# Mutating a helical minibinder against a Thermoproteota phosphatase

This site poses a problem of mixed chemistry. Lysines and arginines lie beside tyrosines on the target's strands, while a neighbouring loop presents proline, isoleucine, threonine and phenylalanine. A binder has to cover the nonpolar surface without leaving nearby charges and backbone groups short of partners.

The target is a mitotic inducer protein phosphatase from Thermoproteota, possibly a single domain of it, and the binder is a 77-residue minibinder. All structures and binding effects here come from a prediction model, so they are plausible estimates rather than measurements.

Target sequence: MGGKHGKYVYVKRGDGWYVKVRVFKNRPQDSPEKYLVVGPKRREAPITFQVLEEEDLPEEARRALYLV

Starting binder: SDREIKRFMLRMVRNLVRLYFRAGNSKRRKRRILRRYKRRFLRYLRFYKRLRSRRAARYFRDAIEFVDSLLDDVDDD

Predicted complex (target, then binder):
Amino acid sequence: MGGKHGKYVYVKRGDGWYVKVRVFKNRPQDSPEKYLVVGPKRREAPITFQVLEEEDLPEEARRALYLV
Amino acid sequence: SDREIKRFMLRMVRNLVRLYFRAGNSKRRKRRILRRYKRRFLRYLRFYKRLRSRRAARYFRDAIEFVDSLLDDVDDD
């Protein structure tokens, strides 16, 4: 898959878990409001979604990944 | 093989994406395409579950999650 076709991605946390995140494309890249955590953590990402590393997200958005 | 089934599913997802974007601004056409593919993926999911092929079933569950996410995108617009 690999493409940027929808508004949802999975983000790989540093501890190996994956979290579904909604991306608001109209918001600046450095804005934590661009990223909304929407799912529970999962051990594997679906193969049909783009996977980002947590380092691709701003610091405050990265913290939100760990609240689930 | 599981690899062949994976390639088959991914090819269907690529076709779905092409049709989805060719529908332009038509929410009705987008929903129709997404529902058609969801029904198809559900049939494959049920088929591979009956065969107890966990990996093949997983691929079609992944495809269904993708379709559901696109349906959410249509409803948000």
């Amino acid at each position: 898959m690999g493409g940027k076709h929808g508004k949802y991605v999975y983000v790989k946390r540093g501890d190996g878990w994956y979290v579904k995140v909604r991306v608001f494309k109209n918001r600046p890249q450095d804005s934590p409001e661009k990223y909304l955590v929407v799912g529970p953590k999962r051990r594997e990402a679906p193969i049909t979604f783009q996977v980002l590393e947590e380092e691709d997200l701003p610091e405050e958005a990265r913290r939100a990944l760990y609240l689930v | 093989s599981d690899r062949e089934i994976k390639r088959f599913m991914l090819r269907m997802v690529r076709n779905l994406v092409r049709l989805y974007f060719r529908a332009g601004n038509s929410k009705r056409r987008k929903r129709r395409i997404l529902r058609r593919y969801k029904r198809r993926f559900l049939r494959y999911l049920r088929f591979y579950k009956r065969l107890r092929s966990r990996r093949a079933a997983r691929y079609f569950r992944d495809a269904i999650e993708f379709v559901d996410s696109l349906l959410d995108d249509v409803d948000d617009d």

At the start, binder helix 1 touches target H5, I47 and T48. Helix 3 runs along the target's E44 to F49 loop and brings acidic side chains to its K7, K20, R22 and R42. Every mutation is in the binder, and each design is built on the running best and compared with it.

## Design 1: Y20L/D73E

Y20L/D73E outperforms the start in silico and becomes the running best. In helix 3, D73 lies against target K7 and hydrogen bonds to its backbone. The longer E73 instead meets target G6 and Y8, bonding to the Y8 backbone. Binder V17 and F21 lose target H5, and D77 loses target K7. Position 20 in helix 1 makes no lasting contact either way, so glutamate's reach is a plausible cause, though it is not isolated.

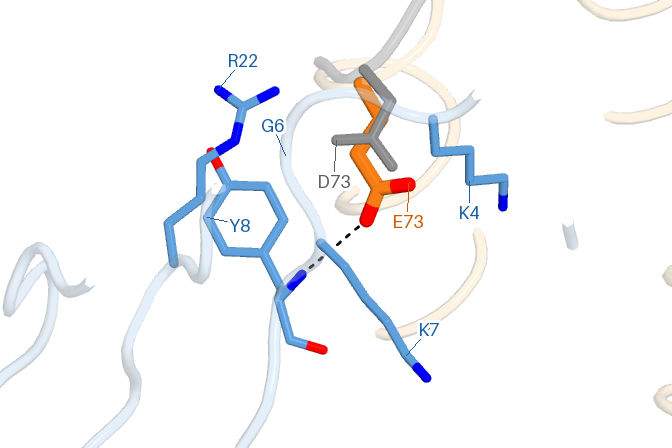
D73E near target G6, K7 and Y8, with the old side chain gray, the new one orange and target residues blue. Dashes in these pictures mark polar contacts in a single prediction; a bond that most other predictions lack is treated as absent in the text.

## Design 2: M9L/D68E/E73D

M9L/D68E/E73D is predicted to bind worse. In helix 1, M9 covers target I47 and T48, whereas L9 only grazes I47. D73 keeps just faint contacts, and position 68 in helix 3 stays out of the interface. Binder D62 also loses its packing and backbone hydrogen bond at target I47, which new contacts elsewhere apparently fail to offset.

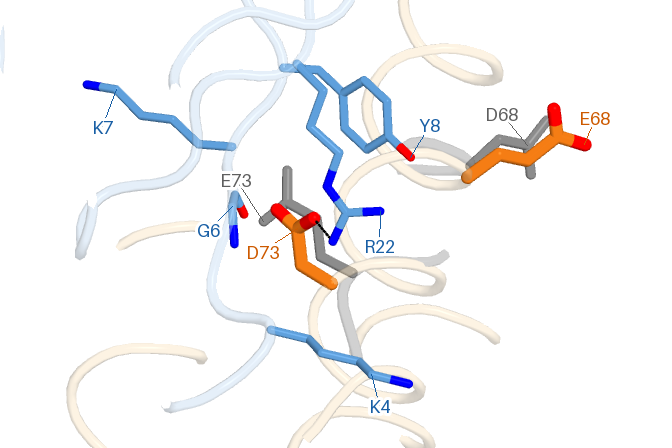
E73D and D68E, with target G6, K7, Y8 and R22.

## Design 3: E65N/E73R

E65N/E73R underperforms badly in silico. E65, in helix 3, forms salt bridges with target K20 and R42, hydrogen bonds to Y10 and rests on F49. The variant cannot be placed reliably, but removing one negative charge and reversing another probably suits this basic surface poorly.

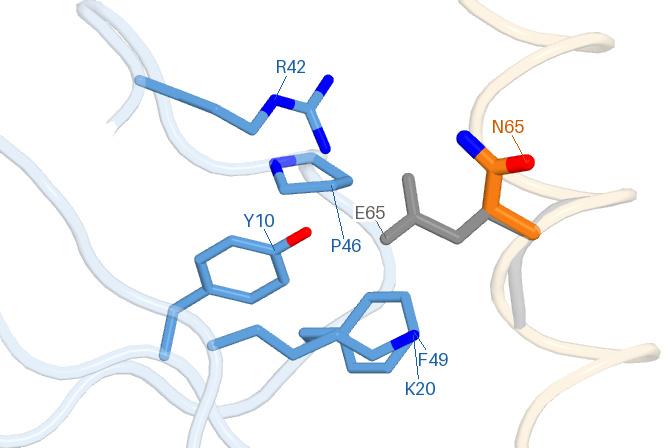
E65N overlaid on the earlier pose, near target Y10, K20 and R42.

## Design 4: M9L/E73D

M9L/E73D is expected to hurt. L9 again only brushes target I47, and binder D62 again loses its hold there. D73 trades target G6 and Y8 for a salt bridge with R22. The setback in design 2 therefore does not require D68E.

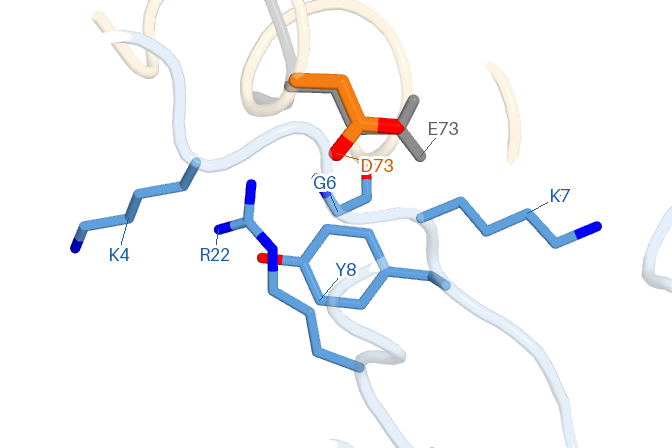
E73D beside target G6, Y8 and R22.

## Design 5: D62W/S69W/D76Y

Predicted binding is far worse with D62W/S69W/D76Y, all in helix 3. In the running best, D62 hydrogen bonds to the target's I47 backbone, S69 bonds to target K20 while touching Y8 and F49, and D76 pairs with target R22. No dependable pose emerges. The large aromatics may both crowd the interface and remove polar partners.

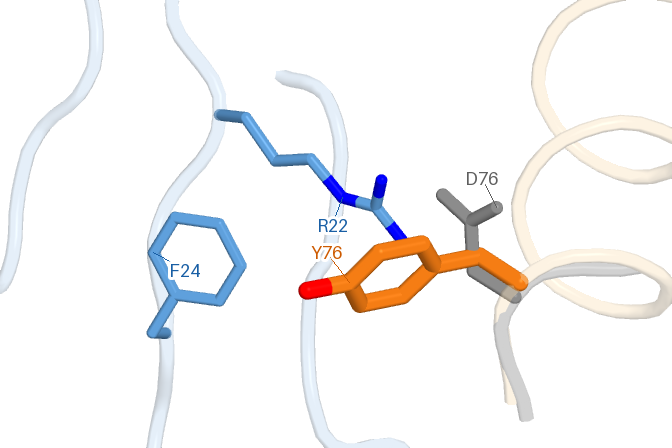
D76Y overlaid on the earlier pose, near target R22 and F24.

## Design 6: E65L/D72M

E65L/D72M underperforms in silico. L65 finds nonpolar contact with target R42 and P46 but cannot supply glutamate's salt bridges or its bond to target Y10. Further along helix 3, M72 only skims target Y8, where D72 sits snugly. Binder R61 also comes close to target R42, suggesting that repulsion adds to the cost.

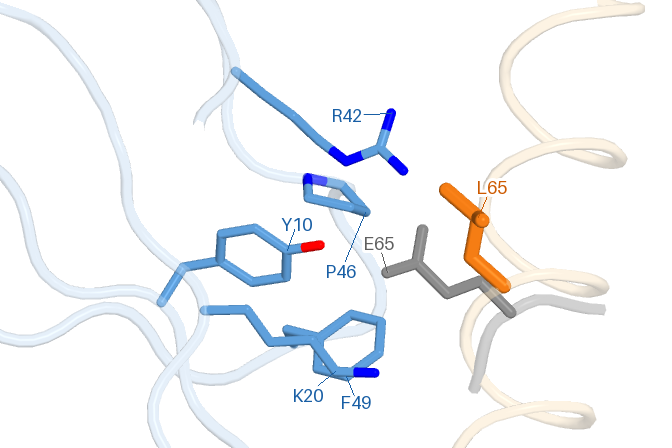
E65L among target Y10, K20, R42 and P46.

## Design 7: Y59L/S69L

Y59L/S69L is predicted to bind much worse. It replaces a helix 3 tyrosine resting on target I47 and the serine bonded to target K20. The new contacts are uncertain. As with tryptophan, leucine may be too bulky at 69, although neither is tested alone.

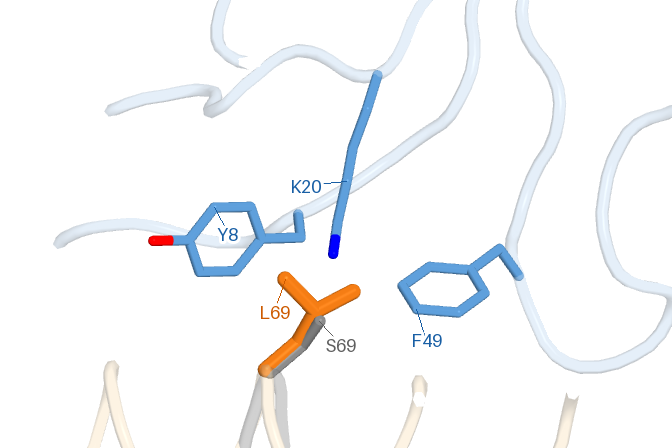
S69L overlaid on the earlier pose, near target Y8, K20 and F49.

## Design 8: F21N/E73D

F21N/E73D is expected to hurt binding. N21 in helix 1 gains a hydrogen bond to target H5, where F21 has no stable contact. D73 returns from target G6 and Y8 to K7, and binder V17 and D77 recover their starting contacts. These gains seem not to repay the loss of E73.

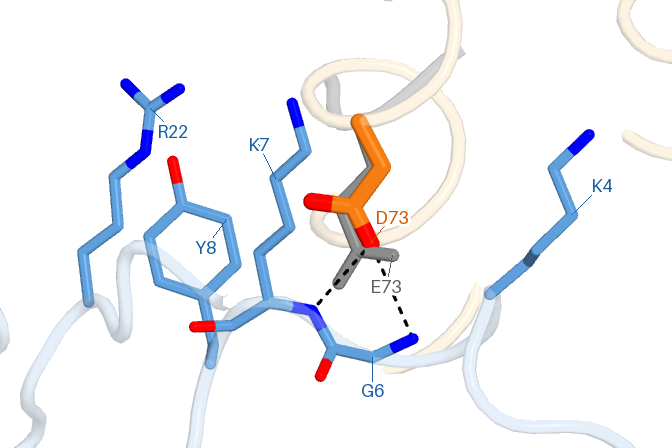
E73D alongside target G6, K7 and Y8.

## Design 9: D62I/E65D

D62I/E65D underperforms by a wide margin in silico, and its placement is unresolved. Isoleucine cannot make aspartate's side-chain hydrogen bond to the target's I47 backbone. D65 keeps the charge but may be too short to join target Y10, K20 and R42.

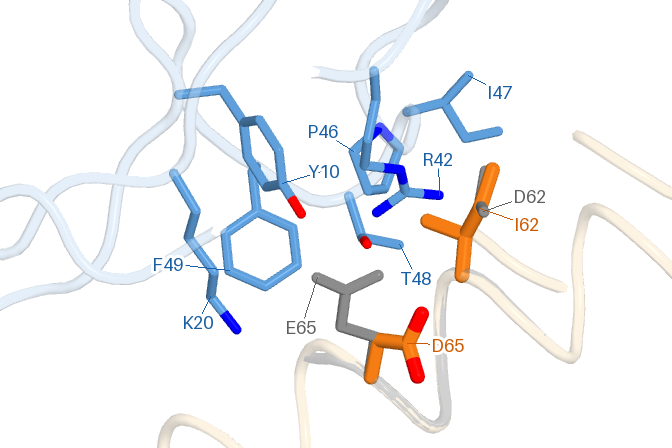
E65D and D62I overlaid on the earlier pose, near target Y10, K20, R42 and I47.

## Design 10: L16V/E73D

With L16V/E73D, predicted binding is worse. Neither residue at 16, in helix 1, holds a target contact. D73 again shifts from target G6 and Y8 to K7, and binder D76 stops packing against target R22. The shorter acid is the likelier cause, though V16 could alter the binder's own packing.

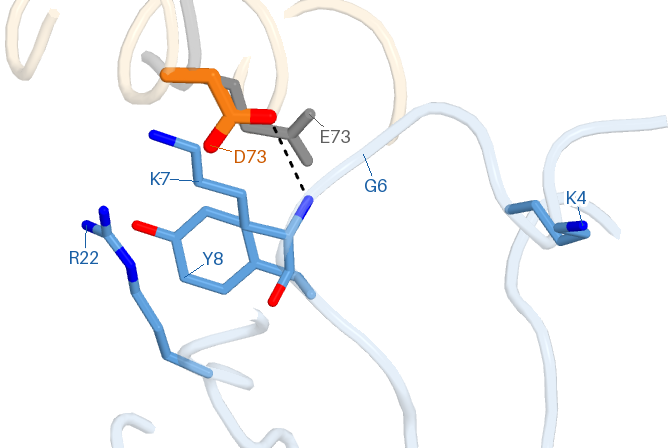
E73D with target K7, Y8 and R22.

## Design 11: K38R/E73D

K38R/E73D is predicted to bind worse. K38, in helix 2, has no regular target partner, and the variant's pose is too uncertain to explain the result. Still, E73D has now lost with several different companions, which supports glutamate at 73.

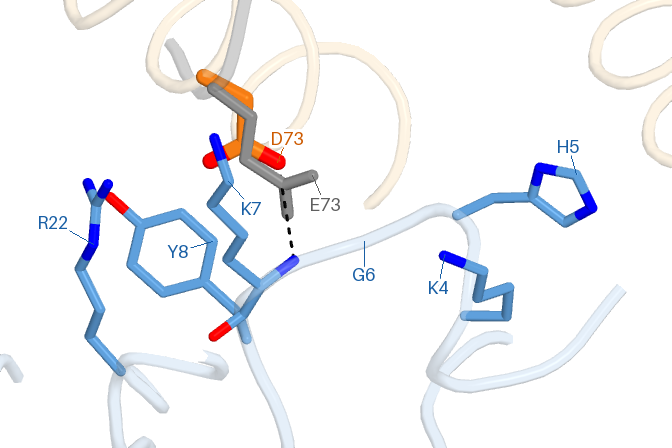
E73D near target H5, G6, K7 and Y8.

## Design 12: Y59I/E65Q

Y59I/E65Q is expected to hurt greatly, and it yields no trustworthy pose. Glutamine has glutamate's length but cannot form salt bridges with target K20 and R42. This points to charge mattering at 65, although losing the Y59 ring against target I47 may also contribute.

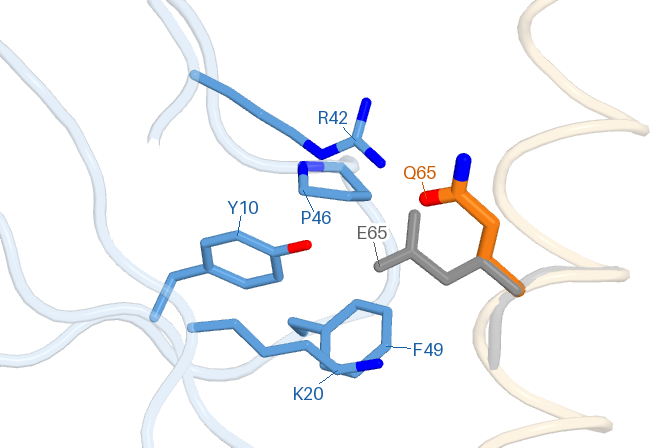
E65Q among target Y10, K20 and R42.

## Design 13: V13T/D62S

V13T/D62S strongly underperforms in silico. V13, in helix 1, only grazes target T48, whereas D62 engages target P46, I47 and T48. The variant's contacts are unresolved, but serine may be too short to replace aspartate against this loop.

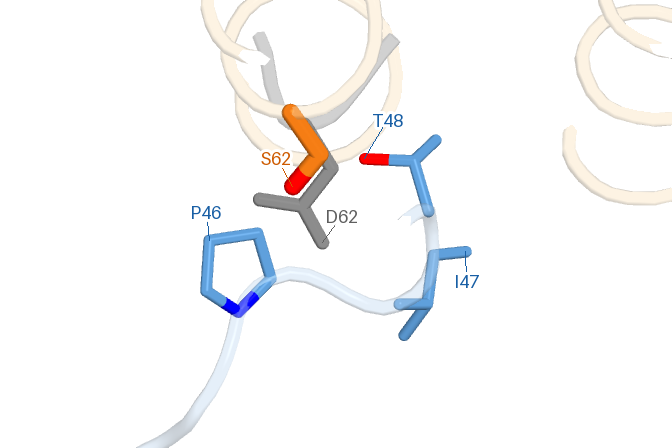
D62S beside target P46, I47 and T48.

## Design 14: V13R/D62N

V13R/D62N is predicted to bind far worse, again without a reliable pose. Asparagine is about aspartate's size but neutral, and may accept the target's I47 backbone hydrogen bond less well. A large cation near target T48 could also be responsible.

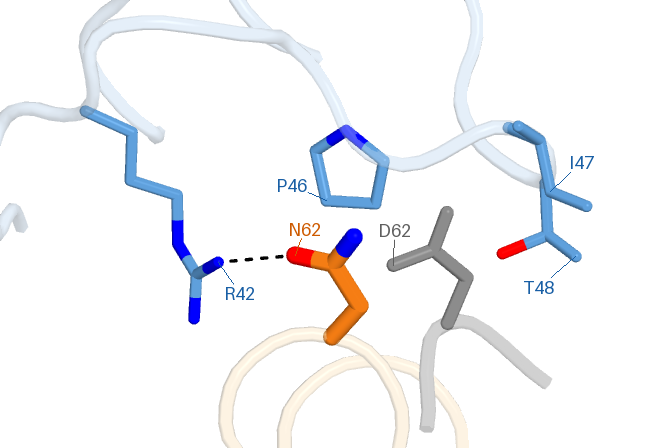
D62N beside target R42, P46, I47 and T48.

## Design 15: M9V/F21D/A63G

M9V/F21D/A63G outperforms the running best in silico, and all three mutations carry forward. V9 keeps target I47 but gives up T48, while binder L10 and V13 settle onto I47 and T48 respectively. D21 adds a hydrogen bond to target H5, and binder R55 pairs with target E44. G63 in helix 3, like the alanine before it, only brushes target T48.

Smaller side chains may let their neighbours close around the loop, but no single mutation can be credited. Binder D72 and D76 lose some packing, and E73 loses its bond to the target's Y8 backbone, so that particular bond appears dispensable.

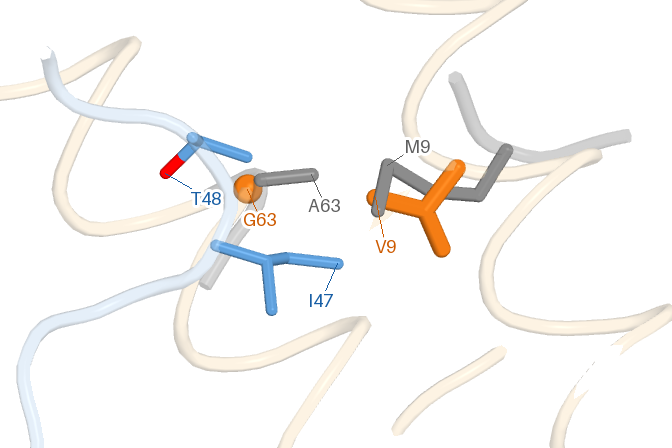
M9V and A63G near target I47 and T48.

## Design 16: R28A/A56G

R28A/A56G is expected to help and joins the running best. Neither position 28 in helix 2 nor 56 in helix 3 has a lasting target contact before or after. The contacts do not explain this gain.

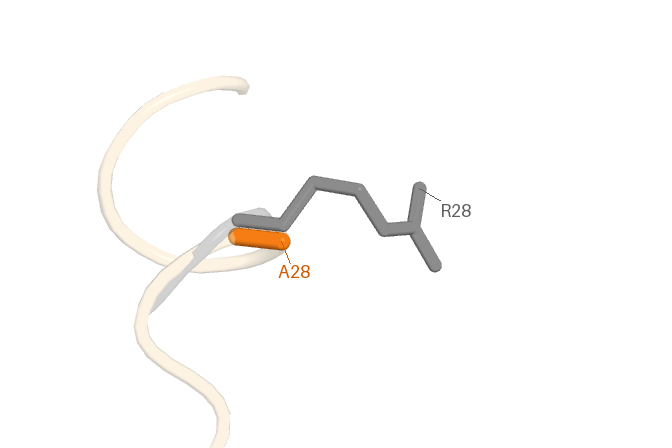
R28A, with no target residue close enough to draw.

## Design 17: F60Q/F66L

F60Q/F66L is predicted to bind better and is kept. Both positions are in helix 3, and 60 stays out of the interface. L66 lies against target T48 and F49, just as F66 does. Leucine may fit there more easily, or Q60 may act through the binder's fold.

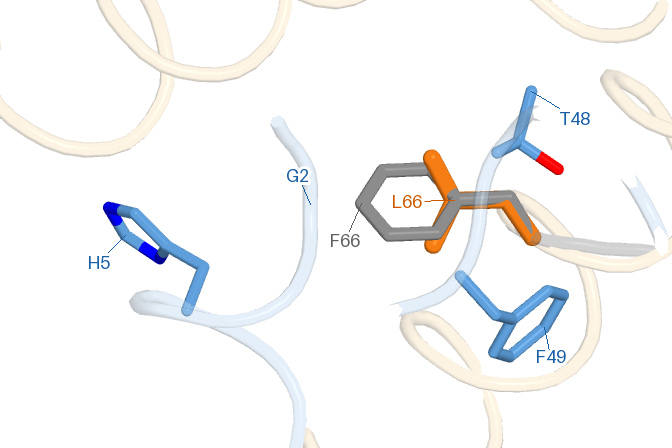
F66L near target H5, T48 and F49.

## Design 18: L10M/V13Y/L66W

L10M/V13Y/L66W underperforms sharply in silico. Y13 shifts from valine's partners, target M1 and T48, to I47 and T48, while W66 retains target T48 and F49. However, M10 loosens leucine's hold on target I47, binder K6 and V9 lose that residue, and R55 loses target E44. The added bulk plausibly props helix 1 away from the loop.

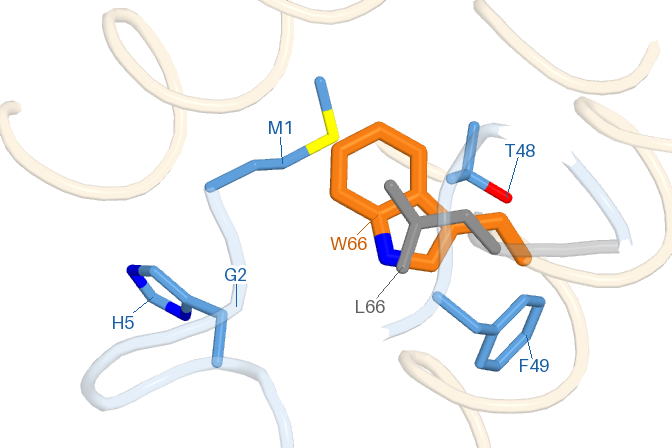
L66W near target M1, H5, T48 and F49.

## The resulting binder

Design 17 is the overall best and is predicted to bind far better than the start, with a confidently modelled interface. It carries M9V/Y20L/F21D/R28A/A56G/F60Q/A63G/F66L/D73E.

Final binder: SDREIKRFVLRMVRNLVRLLDRAGNSKARKRRILRRYKRRFLRYLRFYKRLRSRRGARYQRDGIELVDSLLDEVDDD

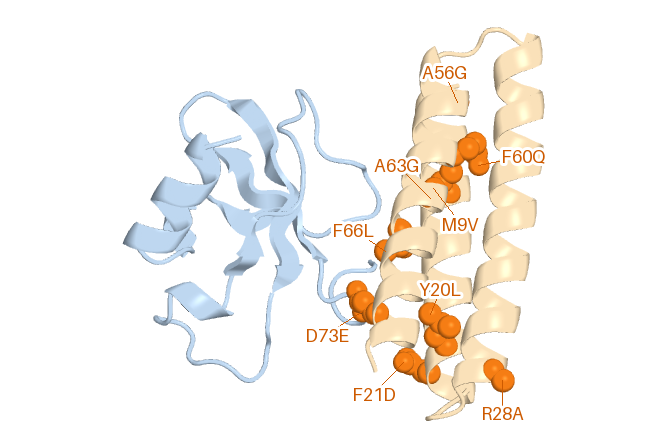
The final complex, with the target pale blue, the binder pale orange and side chains that differ from the start as orange spheres.

## What this target wants

The predictions favor an acidic face on helix 3. Binder D62 meets the target's I47 backbone, E65 joins target Y10, K20 and R42, and glutamate at 73 reaches target G6 to Y8. A small polar residue at 69 fits beside target K20. Binder D72, D76 and D77 pair with target R22 or K7, while R55 and R58 complement target E44.

Around the target's I47 to F49 patch, the predictions favor modest aliphatic side chains: binder V9, L10, V13 and L66, alongside Y59. At the edge, binder V17, D21 and L70 meet target H5.

They disfavor replacing D62 or E65, shortening E73 or reversing its charge, and adding bulk at 13, 66 or 69. Because the mutations come in groups, these preferences are inferences, firmest at 62, 65 and 73, where different combinations agree.